The target was the metal-binding domain-containing protein of a heavy metal translocating P-type ATPase from Undibacterium, possibly represented here by a single domain.

Target sequence: MHGFLITMISALSYLISRLPLPSAEKKSVVCFHCGERSRPSQTLYIQFNHAQQAVCCHGCLAILQAVEKNQMTADYLRARDELNPS

Starting 94-residue minibinder: MKALKFIKIFAEILLEVLKNPPKEYNPEGAKYVLKEAYKLVADFVEKYGEEEDDKEEAERLFEIIEEFIDEYSDYGFYFRWVRWWLKIARRVIQ

Co-folded model of the target and the binder:
């Protein structure tokens, strides 16, 4: 009885820990390009201008990739700063 | 020169995004908008290619793309990255 009950309780605890929880994750990460907030689990990261930068979607990722590949990083950053992006 | 370079980069970005279109928000509509934007950008590069940095024609291109995206206003949050790219490009061109 004792071993059976402990096994059943352990299996139930394991299964409960595996259940998908309702998403309570806040959109807390600010996109480097467009300023849109995204959930940390859905945020994309890229090395850009010698630092890791967070972006919210593939479009913003592709922008940072293309800007750096084409050596337009300085112009991009100056314009972005003038727009006062958050 | 900077205007044309940013427009050529825009063509590269649009092609890259088209390789991996979004799966969670009306992918057929988003794909259509991206393809039409690419056509407009590519036509601009072809017409003004190697020798012109026409700021007025670049601004006209950006206005057309913005109006096209606005026509799909229900997807406006999806194309926020395009709107921000155009804002940046305008600042660089000035």
């Amino acid at each position: 009885m004792h071993g059976f009950l402990i096994t059943m309780i352990s299996a139930l605890s394991y299964l409960i820990s595996r259940l998908p929880l309702p998403s309570a994750e806040k959109k807390s990460v600010v996109c480097f390009h467009c300023g849109e907030r995204s959930r940390p689990s859905q945020t994309l990261y890229i090395q850009f201008n010698h630092a890791q930068q967070a972006v919210c979607c593939h479009g913003c990722l592709a922008i940072l990739q293309a800007v750096e590949k084409n050596q337009m990083t300085a112009d991009y950053l100056r314009a972005r700063d003038e727009l006062n992006p958050s | 020169m900077k205007a044309l370079k940013f427009i050529k980069i825009f063509a590269e970005i649009l092609l890259e995004v088209l390789k991996n279109p979004p799966k969670e928000y009306n992918p057929e509509g988003a794909k259509y908008v991206l393809k039409e934007a690419y056509k407009l950008v590519a036509d601009f590069v072809e017409k003004y290619g190697e020798e012109e940095d026409d700021k007025e024609e670049a601004e006209r291109l950006f206005e057309i793309i913005e109006e096209f995206i606005d026509e799909y206003s229900d997807y406006g949050f999806y194309f926020r990255w395009v709107r921000w790219w155009l804002k940046i490009a305008r600042r660089v061109i000035q």

The site comprised a helical surface between target H58 and L83, bordered by loop residues H33, C34 and C57 and strand residues G35 and E36. The starting binder met it with helices 1 and 4. Binding was judged from predicted interfaces, so structures and outcomes alike were computed, not measured. Each trial modified the current lead, initially the starting design, and swaps were carried forward only where a new lead is named.

In the first trial, K5Q/R91F produced predicted binding equivalent to that of the current lead. Binder Q5, in helix 1, stayed against target M72 but lost the lysine's hydrogen bond to the target N70 backbone. In helix 4, F91 traded a salt bridge with target E82 for packing against R78, A79 and E82. Neither polar link appeared essential.

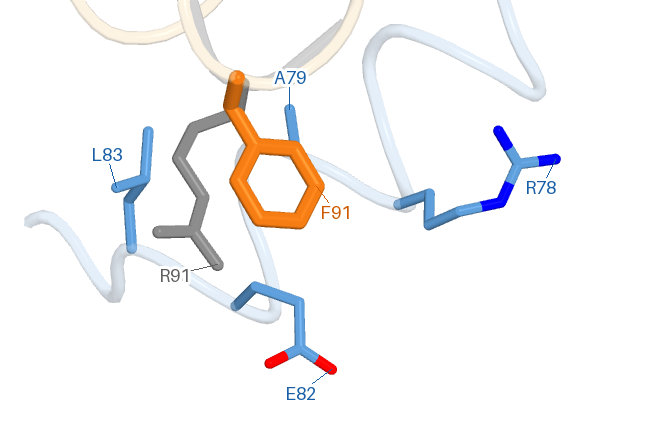
R91F beside target R78, A79, E82 and L83, with the old side chain gray, the new one orange and target residues blue. Throughout, dashed lines are the polar contacts of just the one model drawn; the description keeps to bonds found in a majority of the models.

Benchmarked against the current lead, E16A/R91V ranked about equally for predicted binding. Binder A16 only grazed target A62, which the glutamate had rested on. V91 gave up the salt bridge but packed against target A79, E82 and L83, again suggesting that nonpolar contact could serve there.

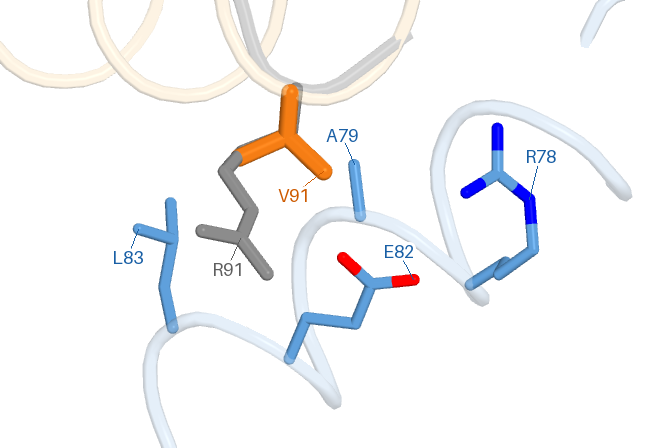
R91V beside target A79, E82 and L83.

The modelled grip of the N20S/R80Q variant neither tightened nor loosened appreciably. Binder loop position 20 remained at the fringe of target H58. Binder Q80 still lay against target C34 and E36, but without the arginine's hydrogen bond to the C34 backbone or its salt bridge to E36. A positive charge seemed optional here.

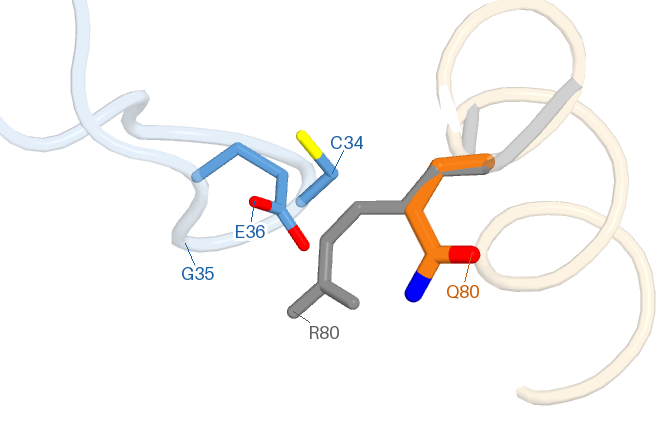
R80Q beside target C34, G35 and E36.

Carrying K5H/F6Y/V17W/I88Y, the binder formed a far weaker predicted interaction than the current lead. No reliable pose emerged, so the new contacts were unknown. Binder K5 and F6 had lain against target M72, V17 against H58, and I88 against Y76, A79 and R80. Larger rings may have crowded these sites, but no single swap could be blamed.

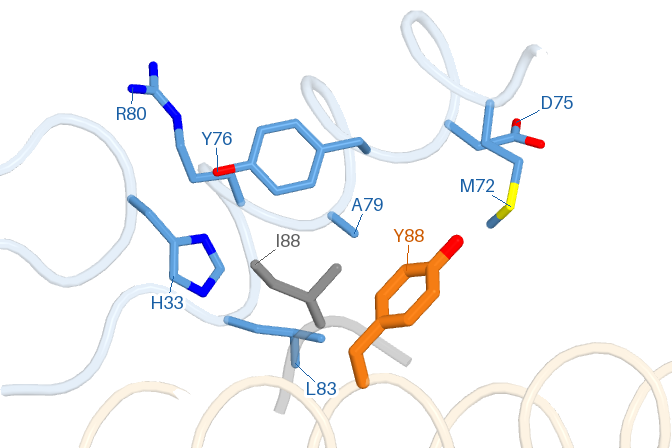
I88Y with target Y76, A79, R80 and their neighbours.

With I13A/P22E, the predicted hold on the target tightened, and this variant became the current lead. Binder A13 kept contact with target A62 and I63 but no longer reached A66, while loop position 22 had no persistent target contact before or after. Binder K2 gained packing on target M72, I9 reached V67, and E12 paired with K69, although W85 lost its contact with V67 and its backbone hydrogen bond to H33. The smaller residue may have let helix 1 settle against the target, though the two swaps were not separated.

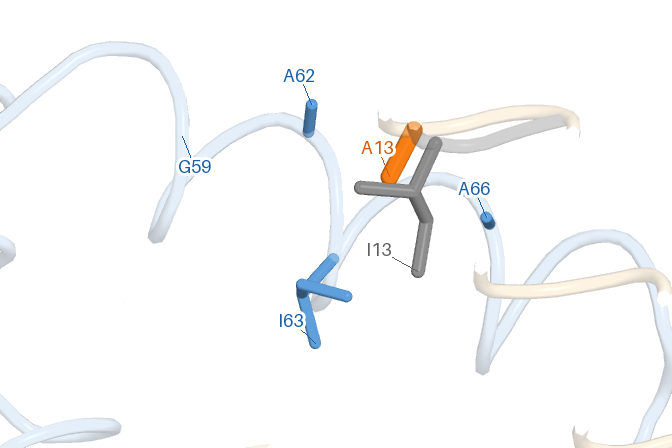
I13A facing target G59, A62, I63 and A66.

K2R/E16W/F77H/W85F produced tighter predicted binding than the current lead and replaced it. Binder W16 spanned target H58 and A62, where glutamate had met only A62. F85 retained packing on target I63 and restored the backbone hydrogen bond to H33. R2 preserved the salt bridge to target D75, still near the like-charged R78, and H77 merely brushed E36. Binder K23 also gained packing and a backbone hydrogen bond with target H58. Fuller coverage of that histidine was a plausible benefit, but the credit belonged to the set.

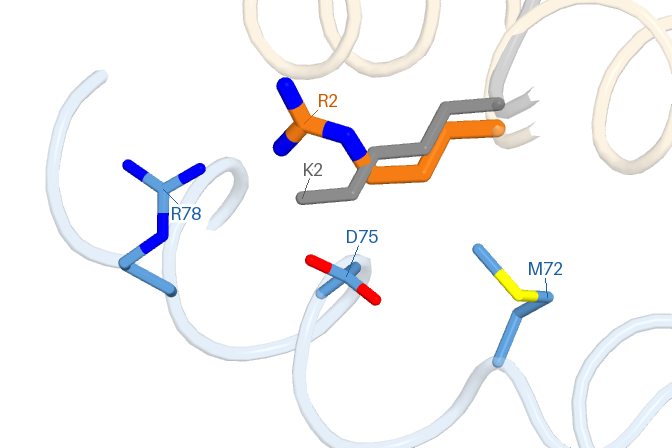
K2R beside target M72, D75 and R78.

Set against the new lead, K5L/E12D ranked about the same for predicted binding. Binder L5 packed on target M72 as the lysine had. The shorter D12 lost packing on target K69 but kept the salt bridge to it and the hydrogen bond to N70, so either acid seemed to suit this polar patch.

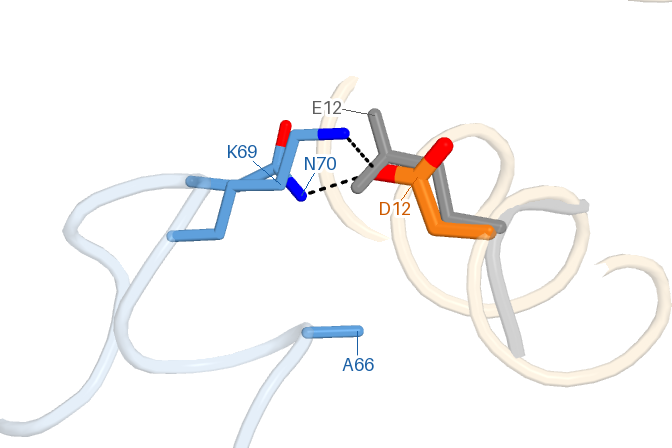
E12D beside target A66, K69 and N70.

The computed grip of the F6W/E12D/H77E/R80Q variant was essentially unchanged. Binder W6 covered target M72, D75 and Y76, as phenylalanine had, and D12 again kept both polar links. E77 made no lasting contact, and Q80 only skimmed target C34. The arginine's links to target C34 and E36 again appeared dispensable.

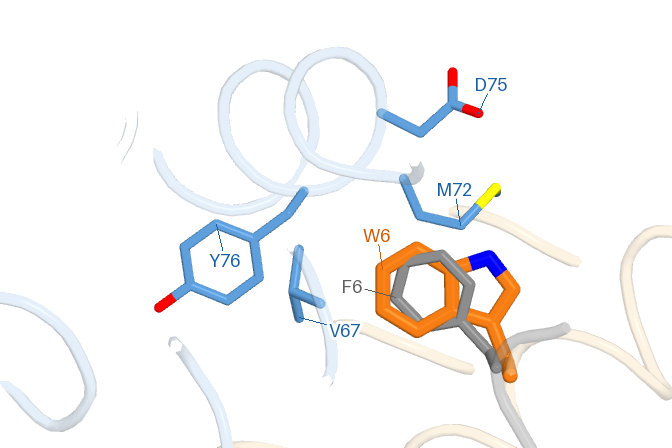
F6W against target V67, M72, D75 and Y76.

Carrying K5N/K23V/G76A/W84R, the binder roughly matched the current lead's predicted interaction. Binder N5 stayed on target M72, and position 76 remained off the interface. V23 packed on target H58 without the backbone hydrogen bond, and binder E24 lost its contacts with that histidine. Binder R84 kept the packing on target H33 and C34, moved its hydrogen bond from the C34 backbone to that of H33, and reached target L83 and N84. These gains may have offset the losses.

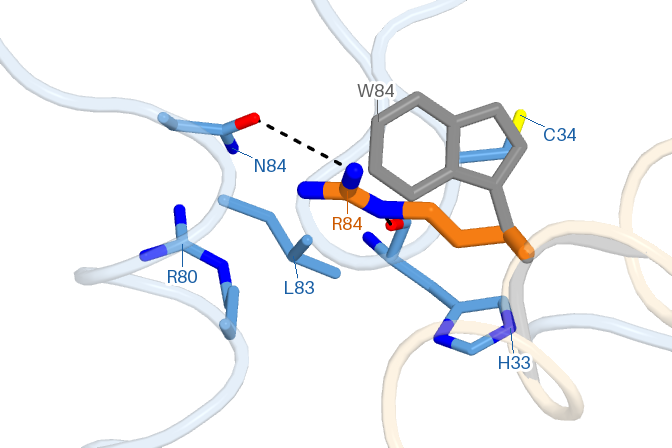
W84R among target H33, C34, L83 and N84.

With F85A/R91K, the predicted hold loosened. Binder A85 still touched target I63 but lost the backbone hydrogen bond to H33, while K91 packed on A79 and L83 without bridging to E82. Both links had been lost earlier without penalty, so removal of the aromatic bulk at binder position 85 was the likelier cause.

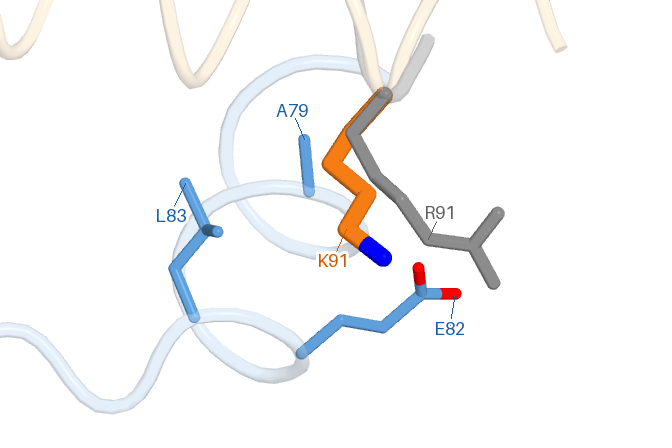
R91K beside target A79, E82 and L83.

K8P/F85L/I88S/R91H produced much looser predicted binding than the current lead. The complex could not be modelled with confidence. Binder K8 had scarcely met target N70, but proline could have disrupted helix 1. In helix 4, the swaps removed the ring on target I63, the hydrophobic side chain against Y76, R80 and L83, and the arginine paired with E82. Their separate effects were unresolved.

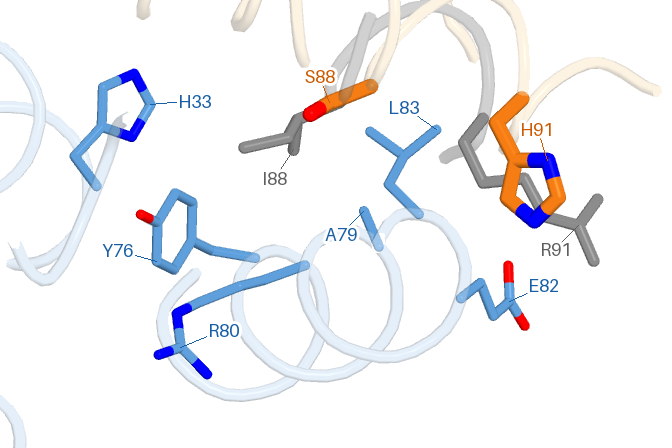
I88S and R91H with target Y76, A79, R80, E82 and L83.

Relative to the current lead, F6R/K8L/V17L/E24L ranked far lower for predicted binding. Binder R6 abandoned the phenylalanine's packing on target M72, D75 and Y76, and L8 lay clear of the target. L24 lost the glutamate's packing on target C57 and H58 and its hydrogen bonds to H58. Closer contact of L17 with target H58, G59 and A62 did not compensate. A charged side chain probably suited the surface of target M72 and Y76 poorly.

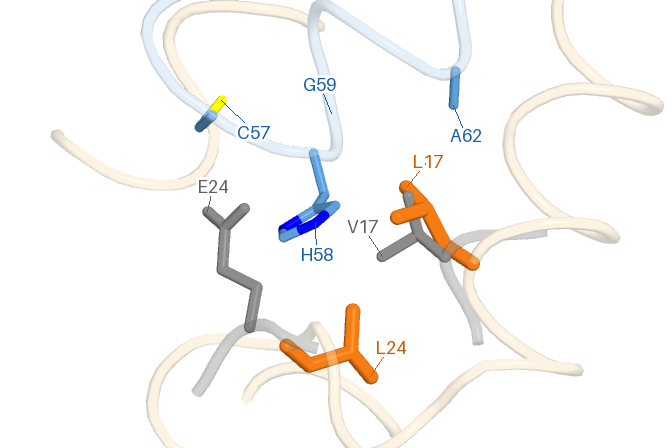
V17L and E24L near target C57, H58, G59 and A62.

The modelled grip of the A13L/R80N variant loosened sharply. Binder L13 met the same target A62 and I63 as alanine, but F6 lost contact with target D75 and Y76, and I9 with V67. Binder N80 hydrogen-bonded to target E36, losing the salt bridge and the contacts with C34. Since glutamine had been tolerated there, the larger residue at position 13 may have been responsible, propping helix 1 away from the target.

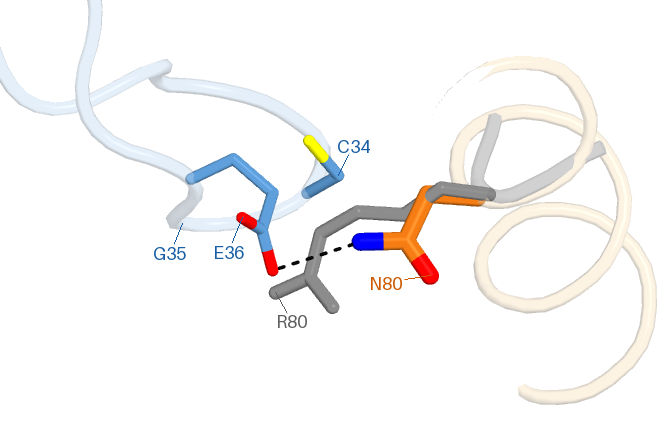
R80N beside target C34, G35 and E36.

Carrying F6M/I9V/W84N/F85Y, the binder formed a predicted interaction comparable to the current lead's. Binder M6 retained only target M72, while V9 lost M72 but kept A66, V67 and N70. Binder N84 stayed on target H33 and C34 and hydrogen-bonded to the H33 backbone. Y85 packed on target H33 and I63. Conserving hydrophobic character in helix 1 and a ring at position 85 apparently sufficed.

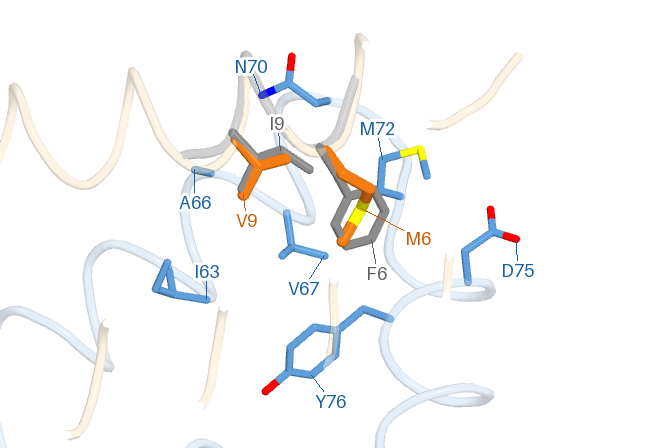
I9V and F6M facing target A66, V67, N70, M72 and Y76.

With V17F/E24R, the predicted hold was about the same. Binder F17 packed on target H58 and G59, which valine had only grazed, while R24 lost all the glutamate's contacts with C57 and H58. Either the ring compensated or those loop contacts contributed little.

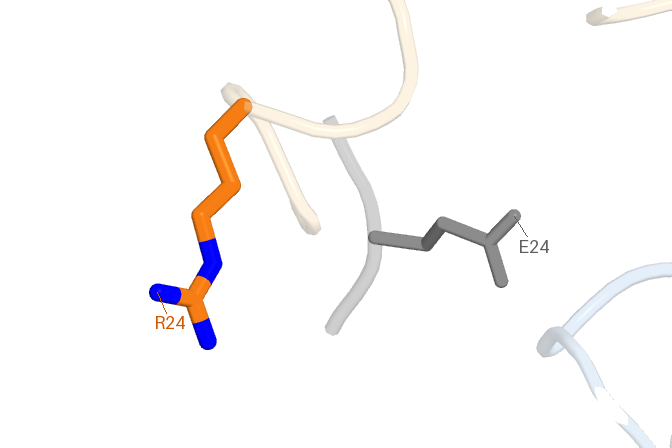
E24R, with the old binder laid onto the new pose and no target residue near enough to draw.

F6W/R80E/F85G/K87E produced far looser predicted binding than the current lead. The pose shifted, with binder W6 now on target V67, M72 and Y76, and E87 as marginal to L83 as the lysine had been. Binder E80 left target C34 and E36, plausibly repelled by the latter's like charge. G85 lost the packing on target I63 and may also have destabilized helix 4. As W6 had been tolerated before, the helix 4 swaps were more suspect.

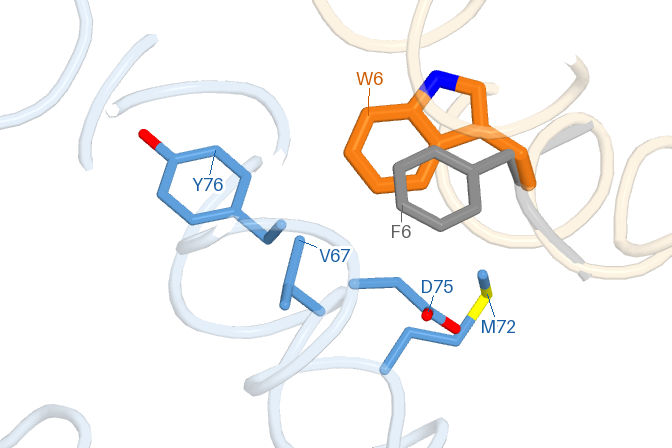
F6W with target V67, M72, D75 and Y76.

Benchmarked against the current lead, R2A/K8E/K23A/E24Y ranked about level for predicted binding. Binder A2 lost the salt bridge to target D75, but also removed a positive charge near R78. E8 and Y24 had no stable target contact, and A23 kept only packing on target H58. These polar contacts seemed to matter little overall.

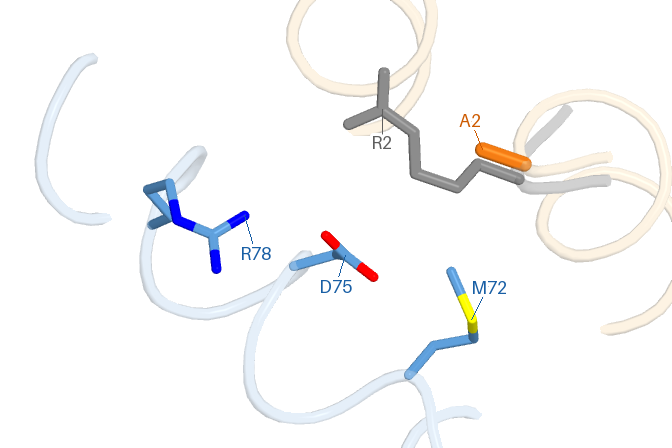
R2A beside target M72, D75 and R78.

The predicted grip of the K5F/F6K/E12I/R80F variant loosened greatly. No dependable pose was obtained. Binder K5 had lain on target M72, F6 on M72, D75 and Y76, E12 on K69 and N70, and R80 on C34 and E36. The swaps put charge on a largely hydrophobic patch and nonpolar groups opposite charged partners, either of which could have contributed.

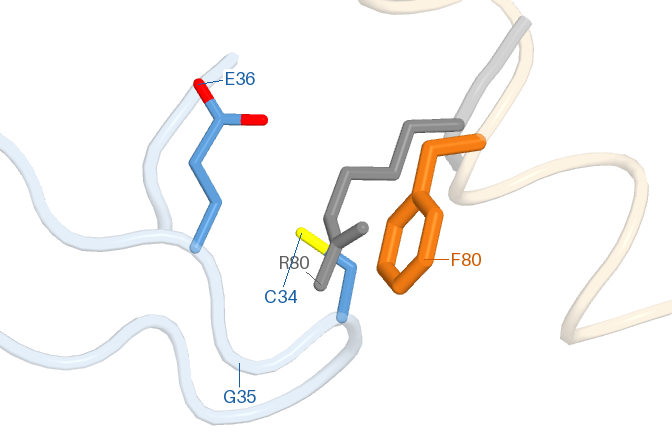
R80F near target C34, G35 and E36, with the variant laid onto the earlier design's pose.

Carrying K23V/W84Q, the binder approximately matched the current lead in predicted binding. Binder V23 kept its packing on target H58, although its own hydrogen bond and the contacts of binder E24 with H58 disappeared. Binder Q84 packed on target H33 and C34 and hydrogen-bonded to the H33 backbone. Like arginine and asparagine, it appeared able to replace tryptophan as a donor to this loop.

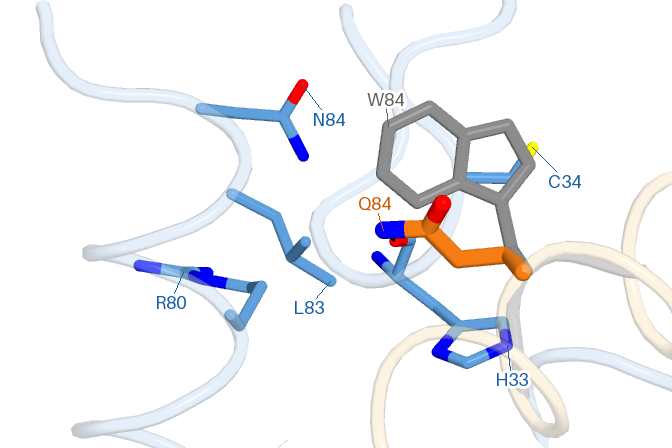
W84Q among target H33, C34, L83 and N84.

The best design overall carried I13A/P22E and K2R/E16W/F77H/W85F. It had a confidently modelled interface and ranked above the starting design for predicted binding.

Final sequence: MRALKFIKIFAEALLWVLKNPEKEYNPEGAKYVLKEAYKLVADFVEKYGEEEDDKEEAERLFEIIEEFIDEYSDYGHYFRWVRWFLKIARRVIQ

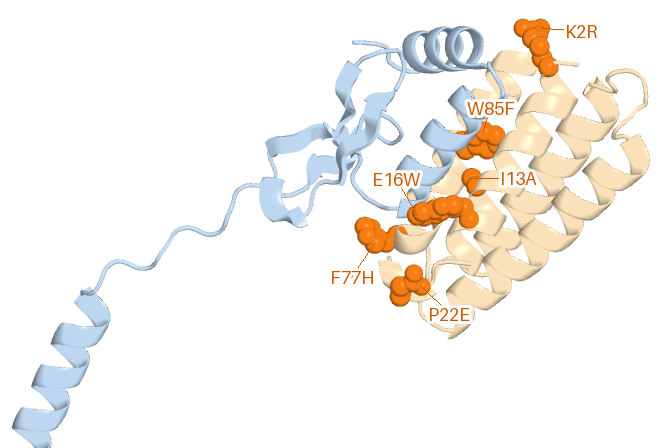
The final complex, with the target pale blue, the binder pale orange and side chains that differ from the start as orange spheres.

Although most inferences rested on combined swaps, the predictions favored a hydrophobic face on binder helix 1: F, W or M at position 6 against target M72, I or V at 9 against A66 and V67, and a small residue at 13 against A62 and I63. Tryptophan at 16 covered target H58 and A62, and an acid at 12 complemented K69 and N70. On helix 4, they favored an aromatic residue at 85 against target I63 and a hydrogen-bond donor at 84 facing the H33 and C34 backbone. Binder I88, against target Y76, R80 and L83, was replaced only in much poorer variants, and binder W81, against C57, G59, C60 and I63, was never varied. Arginine or glutamine served at binder position 80, while positions 2, 5, 23, 24 and 91 were more permissive. The predictions argued against positive charge at binder position 6, bulk at 13, an acid at 80, alanine or glycine at 85, and proline within helix 1.